# Mutations in a minibinder against the lichenan-specific phosphotransferase enzyme IIB component

The target is the lichenan-specific phosphotransferase enzyme IIB component.

Target sequence: MAKALIICAAGMSSSLMAKKTTEYLQGQGQDITVEAIGATEGNKVIESAAFDLYLISPQTRMYFKQFADLGEKVGRPIVQIPPQAYVPIPTGVAALAKVVTDNL

Starting binder sequence: SLLAEARRRSRRLLRLAREADREGGSPYLAYFRVSMRALDEVEDEEERARLMIAAFAALAFMVQGERTEADLRSYIRKMEEVERLLERFIRSQ

Backbone model:
Amino acid sequence: MAKALIICAAGMSSSLMAKKTTEYLQGQGQDITVEAIGATEGNKVIESAAFDLYLISPQTRMYFKQFADLGEKVGRPIVQIPPQAYVPIPTGVAALAKVVTDNL
Amino acid sequence: SLLAEARRRSRRLLRLAREADREGGSPYLAYFRVSMRALDEVEDEEERARLMIAAFAALAFMVQGERTEADLRSYIRKMEEVERLLERFIRSQ
């Protein structure tokens, strides 16, 4: 089972995307879970390396370089989510799912 | 009610986006595309980041519908900001 984590400044947007993307991936038969956490916890959660992949939301992109440097240090991929993959409708959910599977 | 106001503001955002969108299709995608175009014209990075948060929050509300009452005032305030952004963008076209 693989686990990806969205790091986002906006809790409802991240929770909705995490839920829909997990449902999409598991509906495709893939054993992948997408979770979400607030941007203020970003350093600690990346340093823990508890997730296989960290996804930085578009509205949190100002912290991307900082998070990417930490990911390199702990050996985990840090990926910027493109805005079109952060739209909570079927096309956006499929796009985010592809970002997840492409980077696991 | 606050929910009725939030729903009314959501419909207005979708109508504004349809006015400026050139591709058609899903009203949520039209709103997304127009919002991104409008945000590209915001020069101040802090203002652009704040408005991006508002634009995506409004979209989440539109898609998921009714929420617990916890932050309806906050959603309405964010929608008002996005309304002003889109109105300015449309006028500049």
């Amino acid at each position: 089972m693989a686990k990806a984590l969205i790091i986002c400044a906006a809790g409802m947007s991240s929770s909705l995307m995490a839920k829909k993307t997990t449902e999409y991936l598991q509906g495709q038969g893939q054993d992948i879970t997408v979770e979400a956490i607030g941007a203020t916890e970003g350093n600690k959660v990346i340093e823990s390396a508890a997730f296989d992949l960290y996804l930085i939301s578009p509205q949190t992109r100002m912290y991307f370089k900082q998070f990417a440097d930490l990911g390199e240090k702990v050996g985990r991929p840090i990926v910027q989510i493109p805005p079109q993959a952060y739209v909570p409708i079927p096309t956006g959910v499929a796009a985010l799912a592809k970002v997840v599977t492409d980077n696991l | 009610s606050l929910l009725a106001e939030a729903r009314r503001r959501s419909r207005r955002l979708l109508r504004l986006a349809r006015e400026a969108d050139r591709e058609g299709g899903s009203p949520y995608l039209a709103y997304f595309r127009v919002s991104m175009r409008a945000l590209d014209e915001v020069e101040d990075e802090e203002e652009r980041a704040r408005l991006m948060i508002a634009a995506f929050a409004a979209l989440a509300f539109m898609v998921q519908g009714e929420r617990t009452e916890a932050d309806l005032r906050s959603y309405i305030r964010k929608m008002e900001e996005v309304e002003r952004l889109l109105e300015r963008f449309i006028r500049s076209q």

All structures and effects on binding described here are computed, and none has been tested by experiment.

1. The first mutant combines L29K, F61V and R67E, and is predicted to bind far worse than the starting design. Originally, binder Leu29 rests on target Ile89, while binder Arg67 lies against target Met12 and Phe61 grazes it. The mutant cannot be placed reliably on the target. Putting a charge beside Ile89 may be costly, but the three effects cannot be separated.

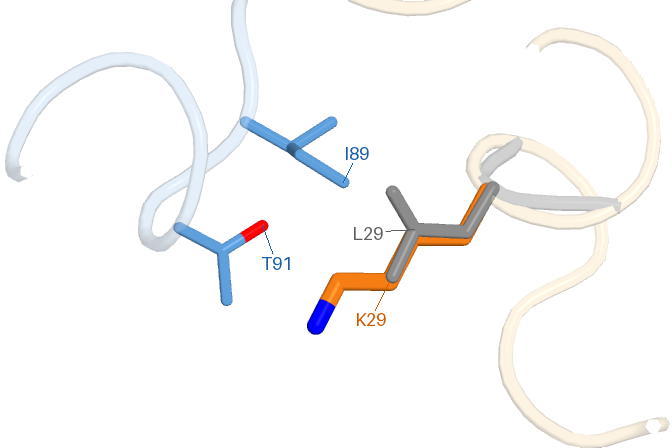
L29K is overlaid on the earlier pose near target Ile89 and Thr91, with the old side chain gray, the new one orange and target residues blue. These views use one predicted model apiece and draw its polar contacts as dashes; only those that persist from model to model count as bonds in the text.

2. With F56L, A60P and Y75F, the modelled interface deteriorates sharply. In the starting design, binder Phe56 meets target Pro83 and Tyr86, and binder Ala60 and Tyr75 both touch target Met12. No convincing bound arrangement remains. Proline is a natural suspect because it tends to break helices, though the other mutations may also contribute.

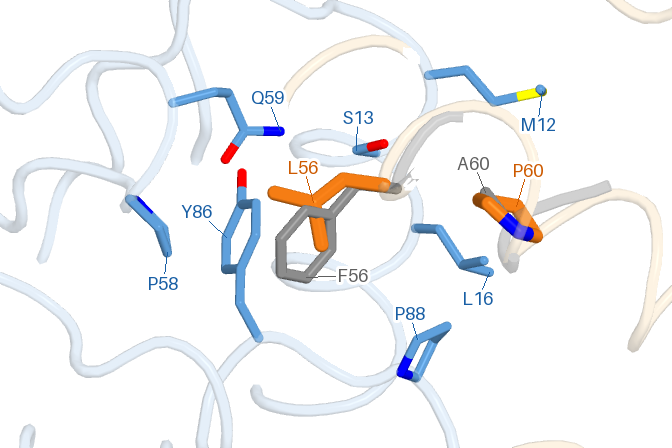
F56L and A60P are overlaid on the earlier pose near target Met12, Ser13, Pro58 and Tyr86.

3. F32G alone is predicted to be highly deleterious. From the binder's second helix, Phe32 covers target Pro83, Gln84 and Val87, and without it the model finds no dependable complex. Glycine removes the whole side chain and also favors helices poorly, so both packing and local structure probably suffer.

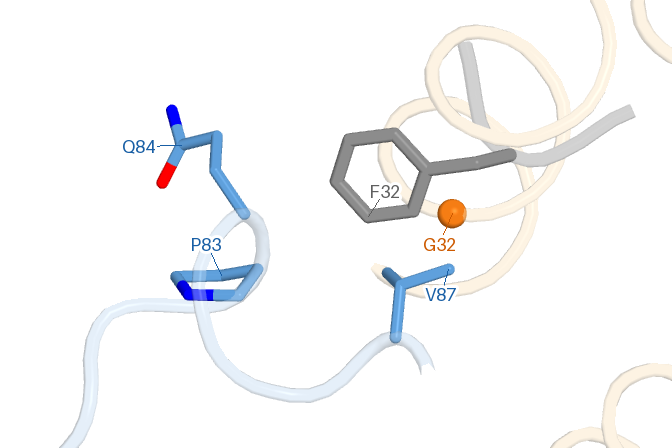
F32G is shown with target Pro83, Gln84 and Val87.

4. The I53N mutant is predicted to bind better and becomes the current lead. Ile53, on the binder's third helix, leans on target Gln59. Asparagine keeps that contact and adds target Ala10, while binder Phe56 gains packing against target Pro58 and Gln59. A small amide plausibly suits the polar glutamine better than a branched hydrocarbon does, and may let the helix settle closer.

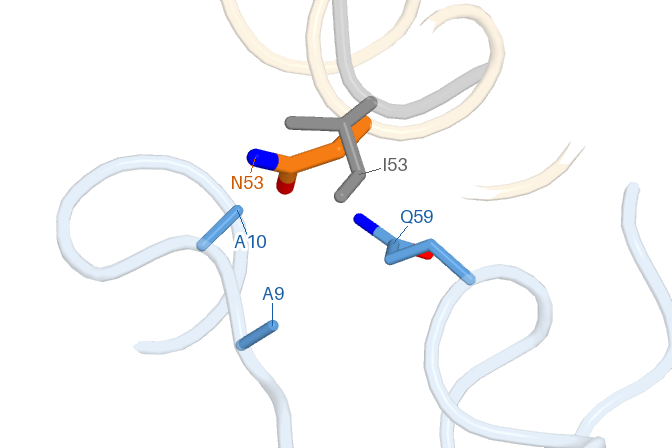
I53N is shown beside target Ala9, Ala10 and Gln59.

5. Adding A57D improves the modelled interface greatly, and the mutation is carried forward. Binder Ala57 only brushes target Met12 and Ser13, whereas aspartate hydrogen-bonds to both the backbone and the side chain of Ser13. A carboxylate is a good acceptor for backbone NH and hydroxyl groups, which likely explains the gain. Binder Phe56 gives up a backbone hydrogen bond to Ser13, but binder Asn53 now hydrogen-bonds to target Gln59, and binder Ala60 and Gln64 gain contact with target Ser13 and Met12, respectively.

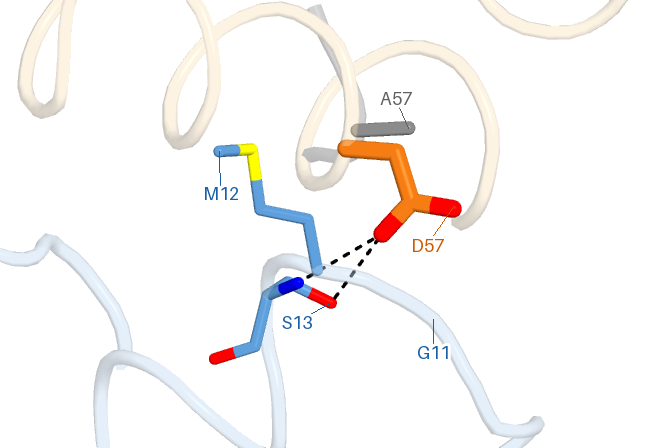
A57D is shown with target Gly11, Met12 and Ser13.

6. F32A is predicted to be very harmful. Alanine hardly reaches target Val87 and abandons Pro83 and Gln84. Binder Met36 picks up contact with Pro83, but hydrogen bonds are lost from binder Asn53 to target Gln59 and from binder Tyr75 to the backbone of target Met12. Since alanine suits helices well, the missing ring is the simplest explanation for both this result and that of glycine.

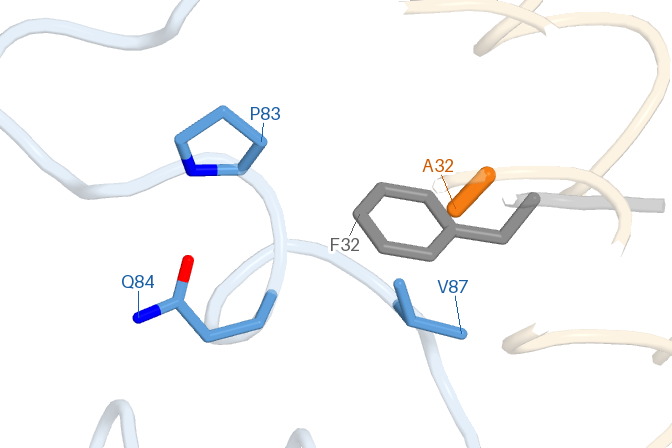
F32A is shown facing target Pro83, Gln84 and Val87.

7. R67G is predicted to be neutral, so the current lead stays as it is. Arg67, in a binder loop, lies against target Met12, while glycine makes no lasting contact. The arginine's packing therefore seems dispensable: a contact can be visible in a structure and still contribute little.

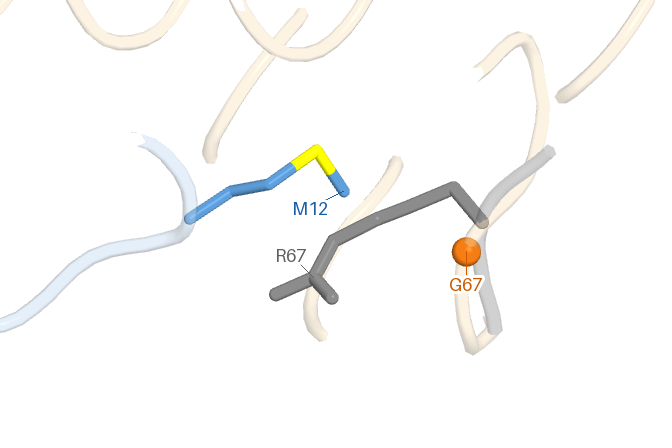
R67G is shown near target Met12.

8. The A49R mutant is predicted to bind more weakly than the current lead. Ala49, on the binder's third helix, skims target Gln59 and Met62. Arginine packs against Met62, but the hydrogen bond between binder Asn53 and target Gln59 disappears. The long side chain may disturb that pairing a helical turn away, costing more than its new contact returns.

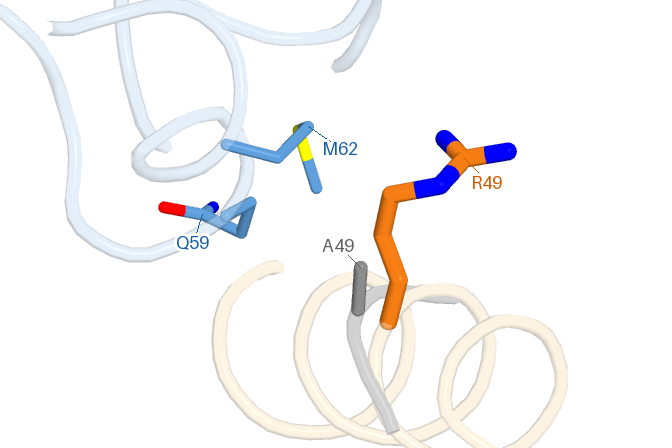
A49R is shown with target Gln59 and Met62.

9. With N53M, the modelled interface deteriorates severely. Methionine touches target Ala9 and Gln59 but does not reproduce the asparagine's hydrogen bond to Gln59, and binder Tyr75 loses its bond to the backbone of target Met12. Together with the earlier isoleucine, this suggests that the site prefers a compact amide to a hydrophobic side chain.

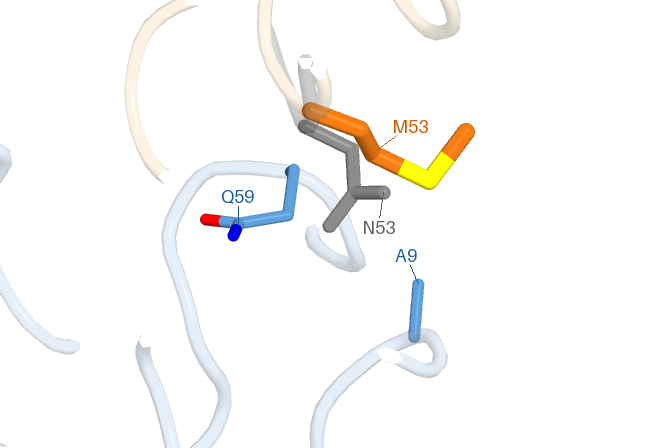
N53M is shown beside target Ala9 and Gln59.

10. L59W is predicted to be strongly deleterious. Leu59, on the binder's third helix, fits against Val87 and Pro88 in a target loop. With tryptophan, the binder's placement becomes uncertain. Both residues are hydrophobic, so the bulk and rigidity of the indole are the likelier problem.

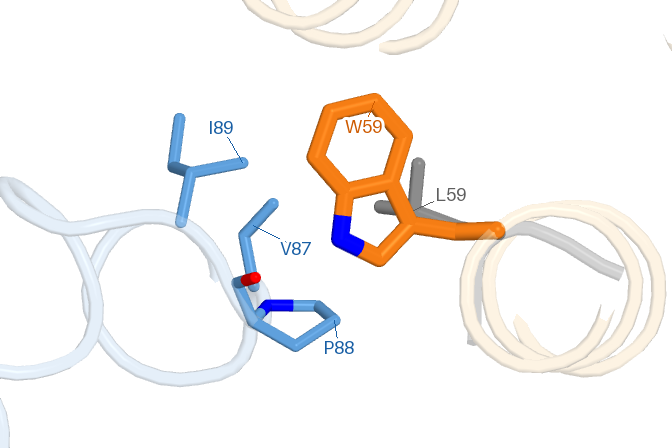
L59W is shown with target Val87, Pro88 and Ile89.

11. The A60L mutant is predicted to bind far more weakly. Binder Ala60 nestles against target Met12 and Ser13, and the leucine version yields no trustworthy complex. The helix probably approaches the target so closely here that there is room for little more than a methyl group.

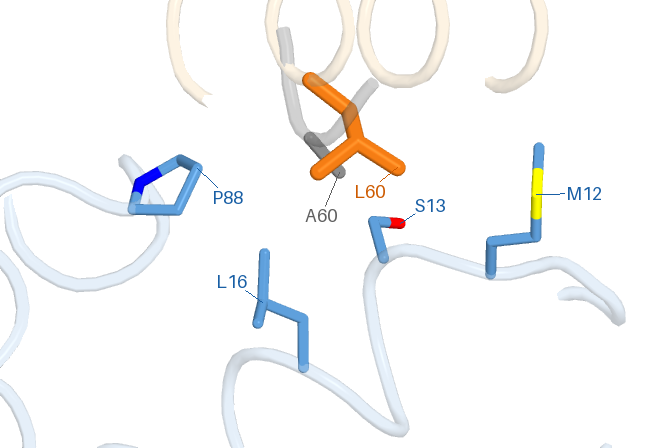
A60L is shown among target Met12, Ser13, Leu16 and Pro88.

12. L59Y is predicted to be very harmful. In place of the leucine's fit against target Val87 and Pro88, there is no well-defined binding mode. Tyrosine and tryptophan thus point to the same inference, that this spot accommodates a medium aliphatic side chain better than a large aromatic one.

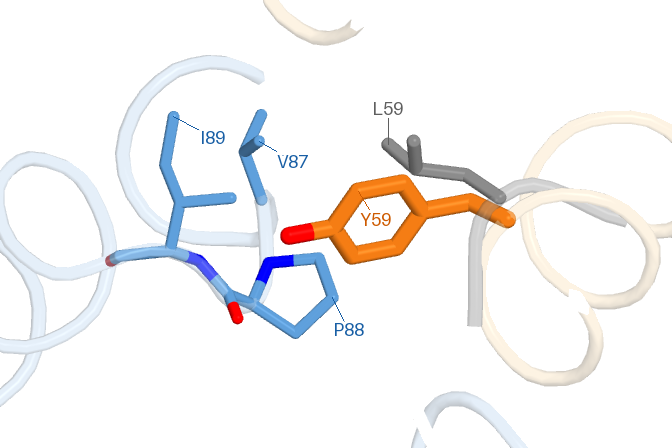
L59Y is overlaid on the earlier pose beside target Val87, Pro88 and Ile89.

13. Together, A54S, R67G and D71E are predicted to be beneficial, and all three enter the current lead. Binder position 54 has no persistent target contact before or after. Gly67 gives up contact with target Met12, while Glu71, on the fourth helix, reaches it where the shorter aspartate does not. Binder Ala60 and Gln64 also stop packing against Met12, and Tyr75 loses its hydrogen bond to that residue's backbone. These contacts do not readily explain the gain. R67G is predicted to be neutral alone, which hints at the other two mutations or the combination.

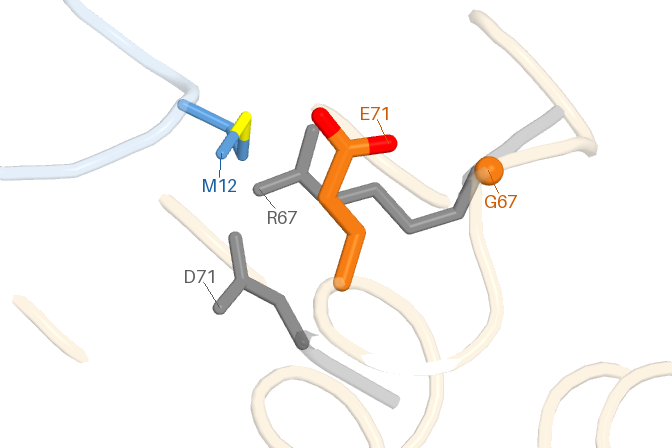
R67G and D71E are shown around target Met12.

14. The mutant carrying E45V, R48E and D57Q is predicted to bind much worse. Val45 loses a glancing contact with target Met62. Glu48 replaces a like-charge pairing with a salt bridge to target Arg61, and binder Gln64 regains target Met12. Gln57 preserves the aspartate's contacts in the current lead, touching target Gly11 and hydrogen-bonding to Met12 and Ser13. The contacts leave the loss unexplained. A neutral amide may form weaker bonds here than a carboxylate, but D57Q is not tested alone.

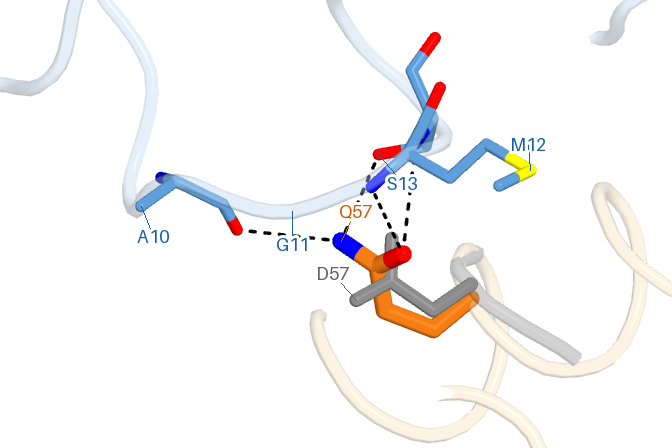
D57Q is shown with target Ala10, Gly11, Met12 and Ser13.

15. When F32Y, D57Y and V63E are combined, the modelled interface deteriorates drastically. No reliable complex emerges, so only the old contacts offer clues. Tyr32 adds a hydroxyl to the ring that covers target Pro83, Gln84 and Val87. Tyr57 puts a bulky ring where aspartate bonds to target Met12 and Ser13, and Glu63 puts a charge where valine meets target Leu16 and Pro88. Any of these could be responsible.

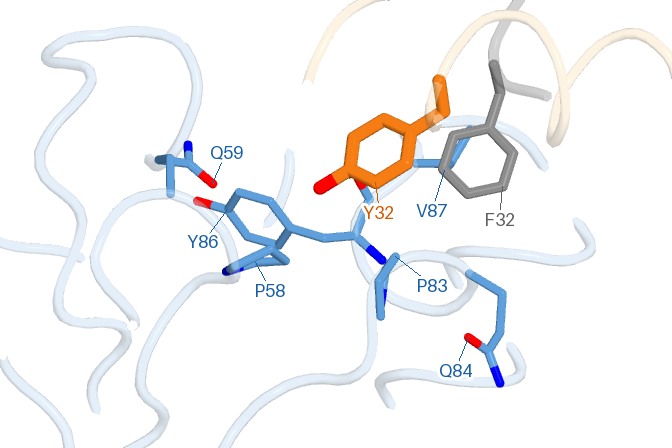
F32Y is shown with nearby target residues, including Pro83, Gln84, Tyr86 and Val87.

16. The Y75V mutant is predicted to bind more tightly and takes over as the current lead. Like tyrosine, valine touches target Met12 from the binder's fourth helix, and now binder Ala60 and Phe61 pack against that methionine too. The tyrosine's hydrogen bond is already absent in the preceding lead, so removing the ring may cost little while letting its neighbors close around Met12.

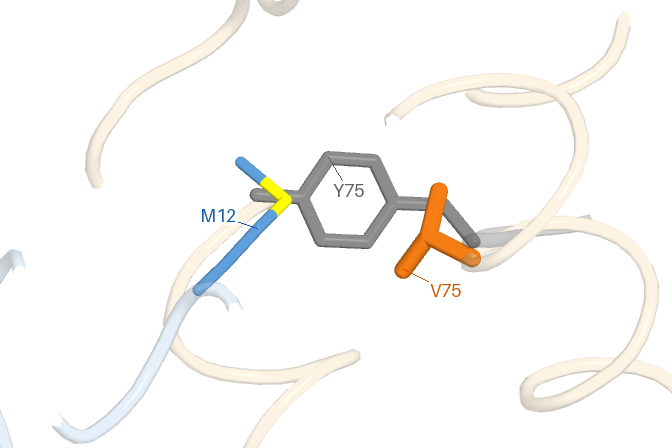
Y75V is shown beside target Met12.

17. The combination of F32R, N53T and K78Y is predicted to be highly deleterious. Arg32 retains contact with target Pro83 and Val87 and hydrogen-bonds to the backbones of Pro83 and Tyr86, but loses Gln84. Thr53 keeps target Ala9 and loses Gln59, while position 78 stays off the interface. Binder Met36 replaces Phe56 against target Pro83, and target Met12 loses its backbone bond to binder Asp57 and its contact with binder Val75. The new hydrogen bonds apparently do not offset these losses, though no single mutation can be blamed.

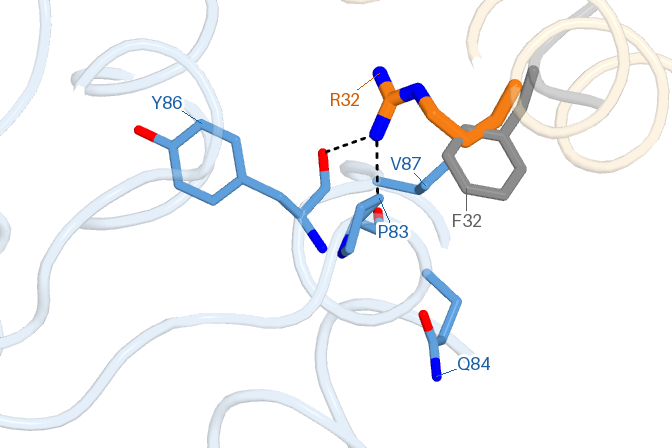
F32R is shown with target Pro83, Gln84, Tyr86 and Val87.

The best design overall is mutant 16, which carries I53N, A54S, A57D, R67G, D71E and Y75V. It is predicted to bind far better than the starting design, and its interface is modelled with confidence.

Final binder sequence: SLLAEARRRSRRLLRLAREADREGGSPYLAYFRVSMRALDEVEDEEERARLMNSAFDALAFMVQGEGTEAELRSVIRKMEEVERLLERFIRSQ

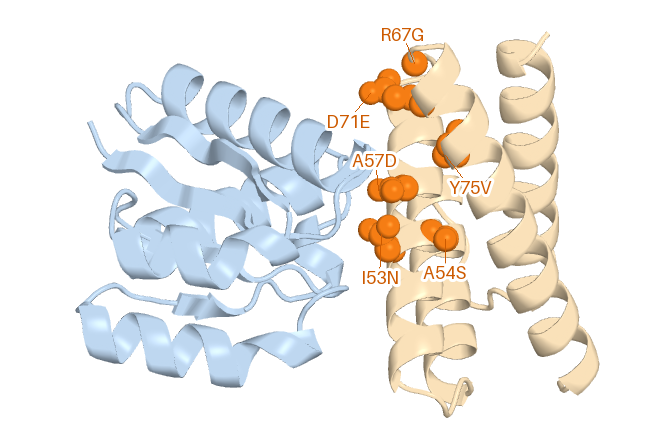
The final complex is shown with the target pale blue, the binder pale orange and the side chains that differ from the start as orange spheres.

The predictions favor a binder that sets short polar side chains within a closely fitted hydrophobic face. Binder Asp57, the source of the largest predicted gain, bonds to the backbone of target Met12 and Ser13 and to the serine's side chain, while binder Asn53 pairs with target Gln59. Around them, binder Phe32 and Phe56 cover the region of target Pro83, binder Leu59 and Val63 meet target Pro88, and binder Tyr28 and Leu29 rest on target Ile89. Target Met12 is enclosed by binder Ala60, Phe61, Glu71 and Val75, with valine preferred over tyrosine in this setting.

The predictions argue against stripping the ring from binder position 32, placing large aromatics at 59, adding bulk at 49 or 60, and using a hydrophobic residue at 53. They favor preserving this fitted core over pursuing an extra contact at its expense.